# Mutating a minibinder against a bacterial SCP2 domain-containing protein

The surface covered by this 86-residue minibinder lay on a bacterial SCP2 domain-containing protein. It ran from one helix through a short strand into another helix, mixing aromatic and small hydrophobic side chains with lysines.

Target sequence: MRLSLLLFLLSVKLKMAAKTNEAFQNYIGTIELKILIKTANNRWGRLFVFDKGKVSSIGGANHISDAALVWSDPGSAFSVMLKGTEEASFNAAAKGKLKVEGMAYYIQWFNDAVKIIM

Starting binder sequence: MVTRELERPNYTIRVEGTLNPIPDKPGRYAFDFEVTVEDEEGRESYAWAVFDVDNPAKLREAVRKMGRRADRFVELADEARAEEEA

Folding the sequences together gives this model.
Amino acid sequence: MRLSLLLFLLSVKLKMAAKTNEAFQNYIGTIELKILIKTANNRWGRLFVFDKGKVSSIGGANHISDAALVWSDPGSAFSVMLKGTEEASFNAAAKGKLKVEGMAYYIQWFNDAVKIIM
Amino acid sequence: MVTRELERPNYTIRVEGTLNPIPDKPGRYAFDFEVTVEDEEGRESYAWAVFDVDNPAKLREAVRKMGRRADRFVELADEARAEEEA
């Protein structure tokens, strides 16, 4: 529940930044990219779509993506994402709570994009 | 190009860094980092990108950074696994 709300609110912030934030607009440029954030059991997730300067999203975990952040459980996802630090993510990964599927460069790119709007 | 491995009785940690082309940037590469932890229950993988690389000096620096991150990740994963057994 909390994770789904967090992901939705993130999508709203990203959509607004694509329209109003010049630094964010310059950063995302014209990239075409799909980033999935989900839980390992596929119960919760959201697909973030970057399409030539526009951002949209689709709820759910069952989506094809270029890269995915996969959390062991929604509680770990919520607390680490809310903290928002690279150290928290790195520690979660070391503890087996977080993994990346696909090309990790895309995940780092997405995290850097989010940093712009924080 | 970067490989580290740690074997313990109950699990294995392997770190592998690879060089991949960056989409939409011809002639430029990212150095991707993947960490795999394998135990009796299965295999888990973690991956982190390092750099946008466009010349030999940046490539060497990226490889050194990947090596240091791999060493640190192995250490943290090993510690976390040891704590689980305690």

At the start, the binder's helix laid Arg72, Phe73 and Leu76 against target Phe90. Its fourth strand placed Tyr46 on target Ala93 and Lys99, and Trp48 on target Leu98 and Val100. Binder Ile22 and Ala30 met target Tyr105.

All structures and changes in binding described here came from computation, not from experiment.

## Trial 1: E44N

E44N ranked far better than the starting design. On the binder's fourth strand, Glu44 had only grazed target Gly96. Asn44 packed against target Ala94 and hydrogen-bonded to its backbone, while binder Phe51 gained contact with target Tyr105. An amide can donate a hydrogen bond where a carboxylate cannot, which may explain the gain. The mutation was kept.

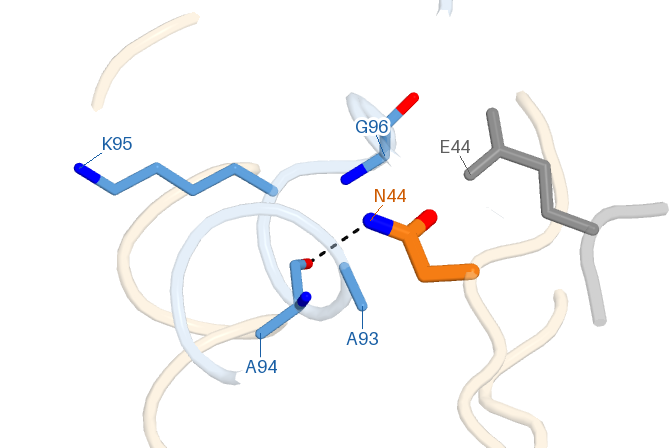
E44N near target Ala93, Ala94, Lys95 and Gly96, with the old binder laid onto the new pose, the old side chain gray, the new orange and the target blue. In every panel, a dashed line is a polar contact in that particular model; the discussion ignores those that don't recur across predictions.

## Trial 2: L76F

L76F ranked far worse than the best design so far and was dropped. Leu76, on the binder's helix, had rested against target Phe90, Asn91 and Ala94. The variant could not be placed reliably, so perhaps this version of the interface did not accommodate the larger ring.

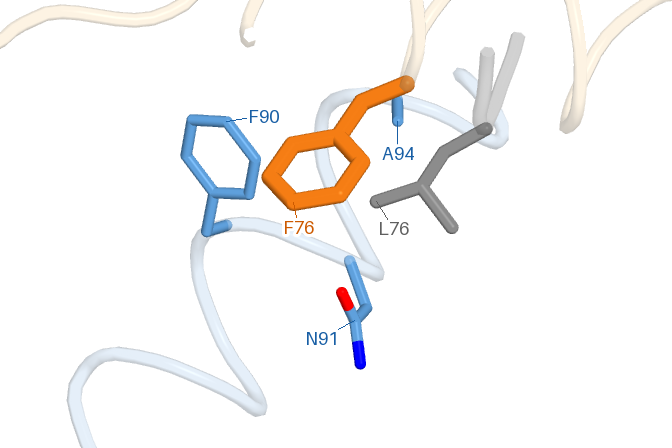
L76F laid onto the earlier pose, beside target Phe90, Asn91 and Ala94.

## Trial 3: A30I

A30I, on the binder's third strand, was expected to reduce affinity. Ala30 had brushed target Tyr105, whereas Ile30 met target Ala104 in a shifted pose. Binder Trp48 and Val50 gained contacts, but binder Pro23 lost target Tyr106, and binder Tyr46 lost target Phe90 and Ala93. The losses apparently outweighed the gains, and Ala30 stayed.

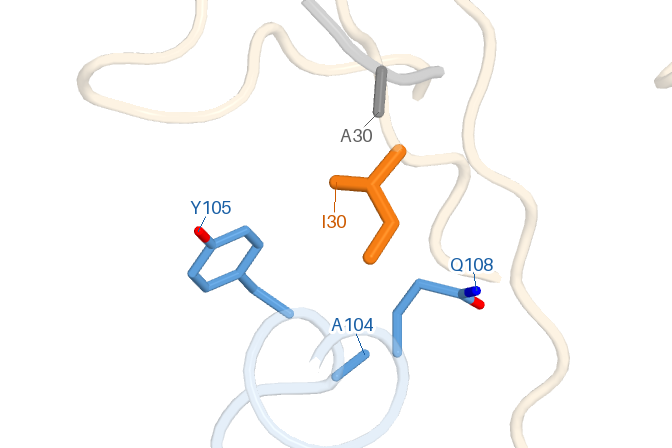
A30I with target Ala104, Tyr105 and Gln108, the old binder laid onto the new pose.

## Trial 4: E34K

E34K was expected to enhance affinity and was carried forward. Glu34, on the binder's third strand, had made no lasting target contact. Lys34 hydrogen-bonded to the backbone of target Val100, which also paired with the backbone of binder Ser45. Lysine's long reach and hydrogen-donating tip probably suited this target strand.

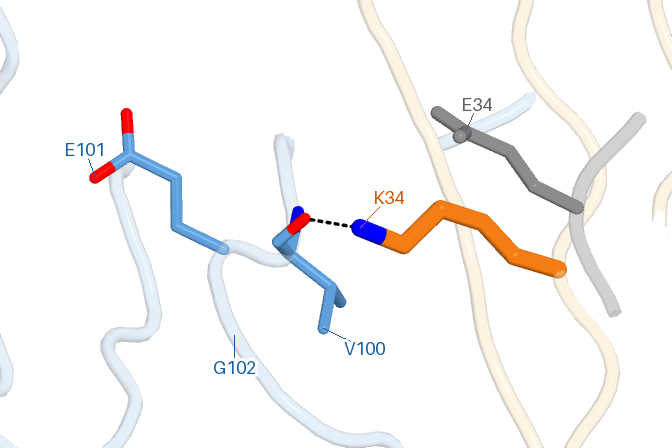
E34K beside target Val100, Glu101 and Gly102.

## Trial 5: R69Y

R69Y ranked worse and was set aside. From the binder's helix, Arg69 had touched target Phe90 and formed a salt bridge with target Glu86. Tyr69 kept only the packing, so losing the charge pair was a likely cost. Binder Ser45 also lost its bond to target Val100, and binder Tyr46 its contact with target Leu98.

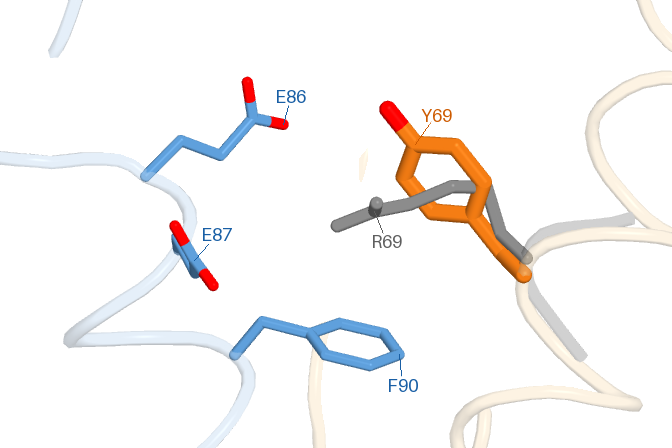
R69Y beside target Glu86, Glu87 and Phe90.

## Trial 6: L76F

L76F ranked better this time and was kept. Like the leucine, binder Phe76 lay against target Phe90, Asn91 and Ala94, but the pose moved. Binder Asp32 gained a hydrogen bond to the backbone of target Ala104. Binder Lys34 switched its bond from target Val100 to Gly102 while packing against Val100, and binder Asn44 and Ser45 gave up contacts.

Only E34K distinguished this background from that of trial 2, suggesting that the lysine supported a pose with room for the ring. A mutation's effect can depend on the rest of the binder.

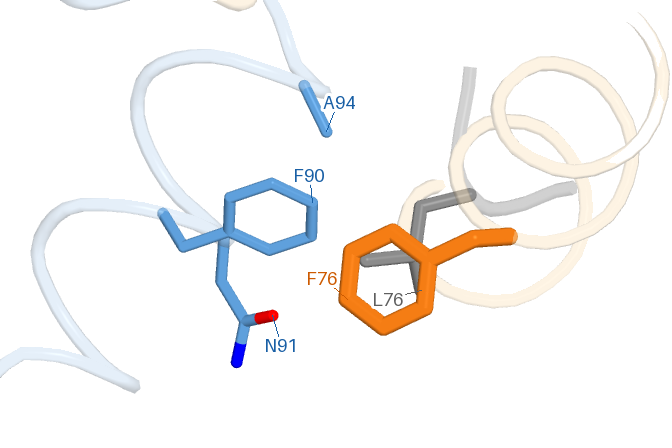
L76F beside target Phe90, Asn91 and Ala94.

## Trial 7: A30I, N44R and F51H

Together, A30I, N44R and F51H were expected to enhance affinity, and all three joined the best design so far. Binder Ile30 packed against target Tyr105, as Ala30 had. Binder Asn44 had by now only skimmed target Lys95 and Gly96, whereas Arg44 formed a hydrogen bond between its own backbone and that of Gly96. Binder position 51, on the fourth strand, had no steady target contact before or after.

Binder Lys34 gained target Glu101, while binder Ile22 and Tyr46 lost packing against target Tyr105 and Ala93, respectively. No single mutation could be credited.

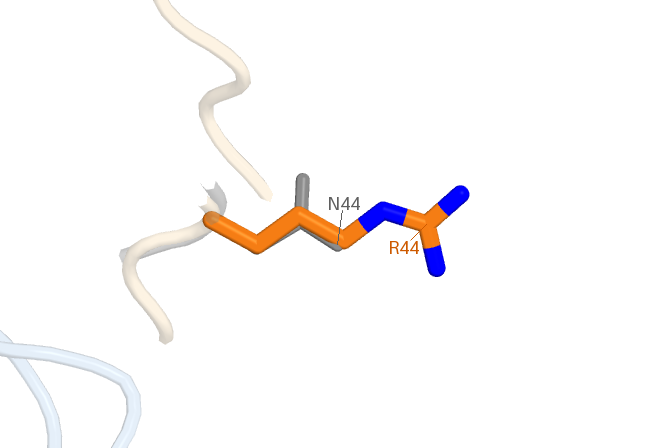
N44R, with no target residue close enough to be drawn.

## Trial 8: K34R, S45V and A80I

The combination of K34R, S45V and A80I ranked far worse and was discarded. Binder Lys34 and Ser45 had hydrogen-bonded to the target backbone at Gly102 and Ala94, and Ala80 on the binder's helix had touched target Lys95. No dependable pose emerged. The lost hydroxyl or the added bulk could have mattered, but their effects were not separated.

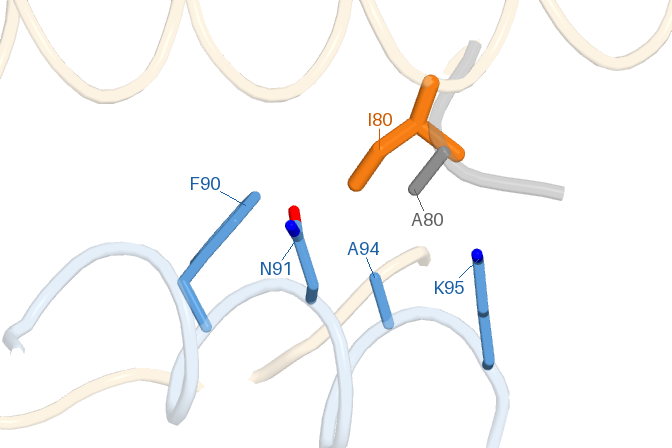
A80I beside target Phe90, Asn91, Ala94 and Lys95.

## Trial 9: R44Y, R81E and E84Y

R44Y, R81E and E84Y were expected to reduce affinity sharply and were not kept. Binder Arg44 had bonded to target Gly96. On the binder's helix, Arg81 had hydrogen-bonded to the backbone of target Lys95, and Glu84 had formed salt bridges with target Lys95 and Lys97. The variant's placement was uncertain, possibly because the mutations together disrupted this polar network.

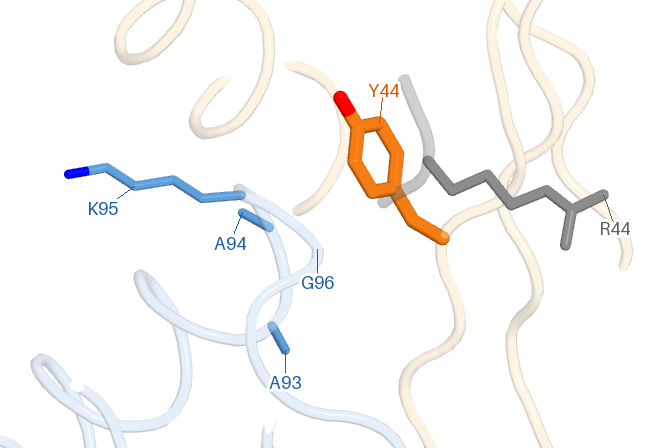
R44Y beside target Ala93, Ala94, Lys95 and Gly96.

## Trial 10: Y46L

With Y46L, the design ranked far worse, so Tyr46 stayed. This binder residue had paired its backbone with target Ala93 and lain against target Gly96 and Lys99. Leucine gave no reliable pose. It could in principle make the same backbone bond, which suggests that the broad aromatic side chain mattered.

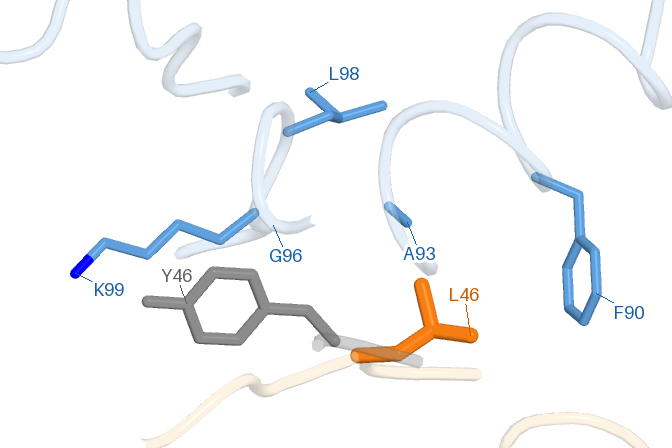
Y46L among target Phe90, Ala93, Gly96, Leu98 and Lys99.

## Trial 11: I30Y

I30Y was expected to reduce affinity greatly and was rejected. Binder Ile30 had sat against target Tyr105, but the variant had no well-defined placement. Although aromatic rings often pack well together, this spot may have lacked room for another.

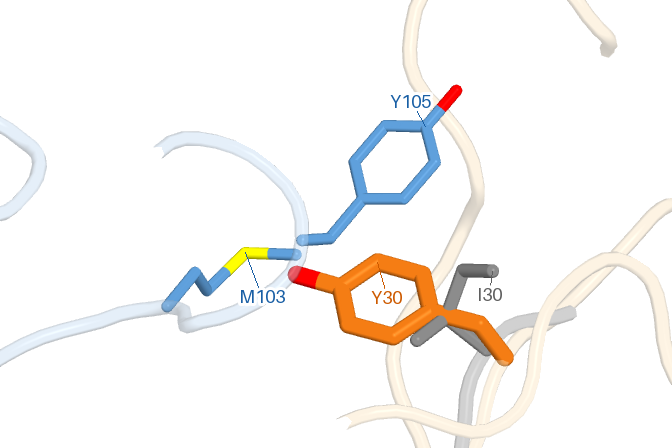
I30Y laid onto the earlier pose, beside target Met103 and Tyr105.

## Trial 12: S45T, A62R and F76L

S45T, A62R and F76L together ranked far worse and were dropped. Binder Ser45 had bonded to target Ala94, and binder Phe76 had covered target Phe90, Asn91 and Ala94. Ala62, on the binder's helix, had no regular target partner. With three changes and no trustworthy pose, the cause remained open.

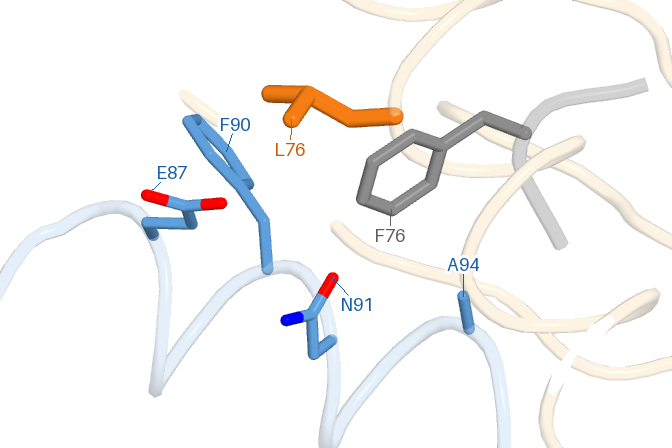
F76L beside target Glu87, Phe90, Asn91 and Ala94.

## Trial 13: R44M

R44M ranked far worse, leaving binder Arg44 in place. The variant could not be positioned with confidence. Arginine's bond to target Gly96 had used backbone atoms that methionine also has, so the contacts did not explain the result. A polar side chain may simply have suited this position better.

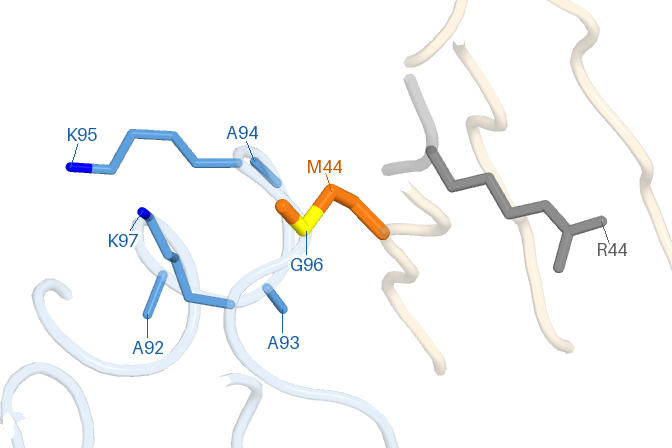
R44M laid onto the earlier pose, beside target Ala92 through Lys97.

## Trial 14: D32Y

D32Y was expected to reduce affinity substantially and was discarded. From the binder's third strand, Asp32 had packed against target Met103 and Ala104 and hydrogen-bonded to the target backbone at Ala104 and Tyr105. Tyrosine yielded no convincing pose, plausibly because a bulky ring could not reproduce those close polar contacts.

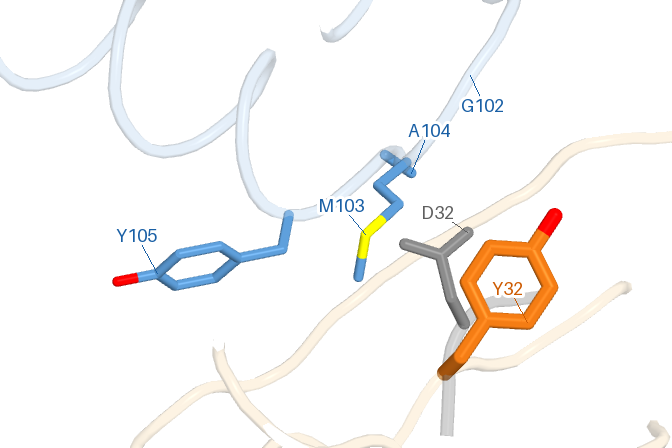
D32Y beside target Gly102, Met103, Ala104 and Tyr105.

## Trial 15: I30W

I30W ranked far worse and was not retained. Binder Ile30's contact with target Tyr105 gave way to an uncertain pose. Like the tyrosine result, this pointed to a size limit at the position.

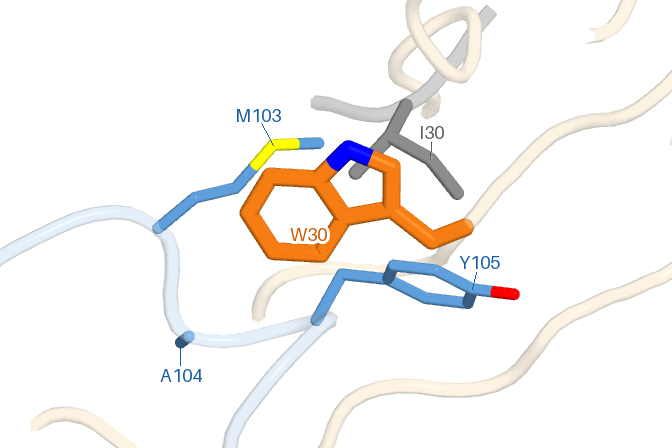
I30W beside target Met103, Ala104 and Tyr105.

## Trial 16: D32S

The D32S variant ranked far worse and was set aside. No reliable arrangement replaced binder Asp32's bonds to target Ala104 and Tyr105. Serine is small, so crowding alone seemed unlikely to explain this position's sensitivity.

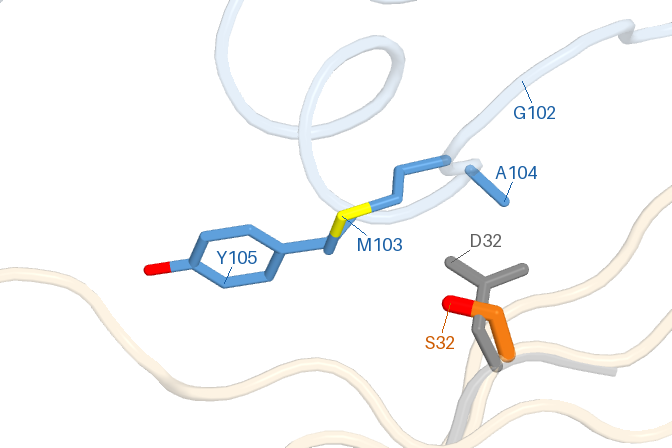
D32S laid onto the earlier pose, beside target Gly102 through Tyr105.

## Trial 17: D32M

D32M was expected to reduce affinity steeply, and binder Asp32 remained. The variant's pose was unresolved. Methionine could offer packing against target Met103, but not aspartate's hydrogen bonds to the target backbone. All three replacements were consistent with a need for the carboxylate.

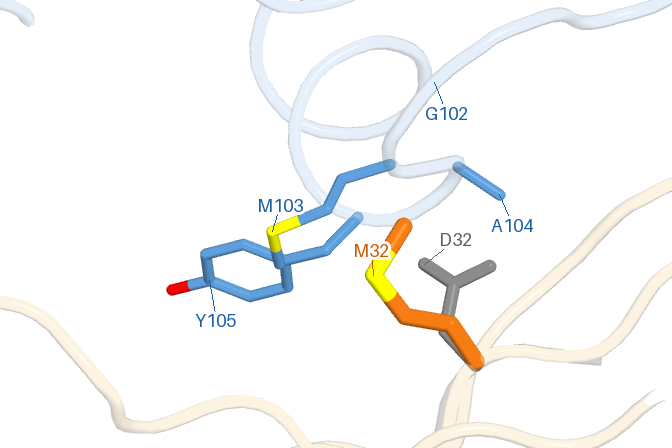
D32M laid onto the earlier pose, beside target Gly102 through Tyr105.

## Trial 18: R81Y

R81Y ranked far worse and was dropped. Binder Arg81 had lain against target Lys95 and hydrogen-bonded to its backbone, whereas tyrosine gave no dependable placement. A rigid ring probably could not match arginine's flexible reach.

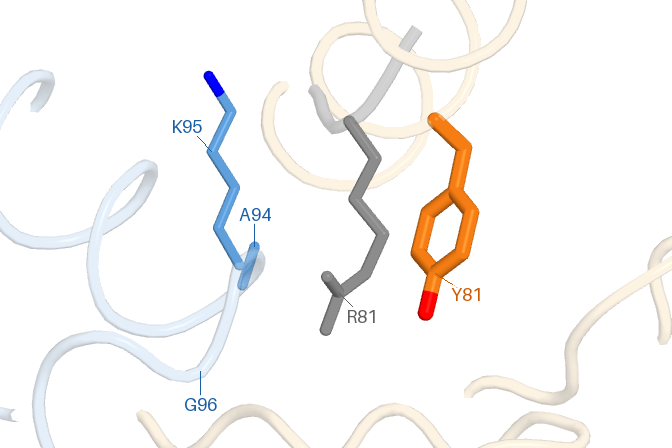
R81Y beside target Ala94, Lys95 and Gly96.

## The resulting design

The design from trial 7 was the best overall and ranked far better than the start. It carried A30I, E34K, E44R (by way of asparagine), F51H and L76F, and its interface was predicted with confidence.

Final binder sequence: MVTRELERPNYTIRVEGTLNPIPDKPGRYIFDFKVTVEDEEGRRSYAWAVHDVDNPAKLREAVRKMGRRADRFVEFADEARAEEEA

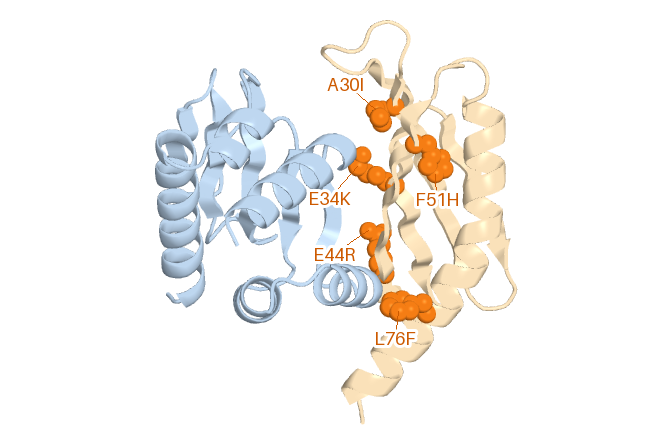
The final complex, with the target pale blue, the binder pale orange and side chains that differ from the start as orange spheres.

## What this target wants from a binder

The predictions favored hydrogen bonds to the target's exposed backbone. Binder Asp32 supplied a short carboxylate for target Ala104 and Tyr105, while binder Lys34 and Arg81 supplied long donors for target Gly102 and Lys95. Binder Ser45 bonded to target Ala94, though it was never mutated alone. Binder position 44 appeared to prefer a polar, nonacidic residue such as asparagine or arginine.

They also favored aromatic packing, with binder Tyr46 against target Gly96 and Lys99, and binder Phe76 against target Phe90 once Lys34 was present. Binder Trp48 and Phe73 added hydrophobic contacts but went untested. Binder Glu84 paired with target Lys95 and Lys97, and arginine ranked above tyrosine at binder position 69.

The predictions argued against large rings at binder position 30, where even isoleucine ranked worse alone and entered only in combination. They also disfavored replacing binder Asp32, or giving the binder methionine at 44, leucine at 46 or tyrosine at 81.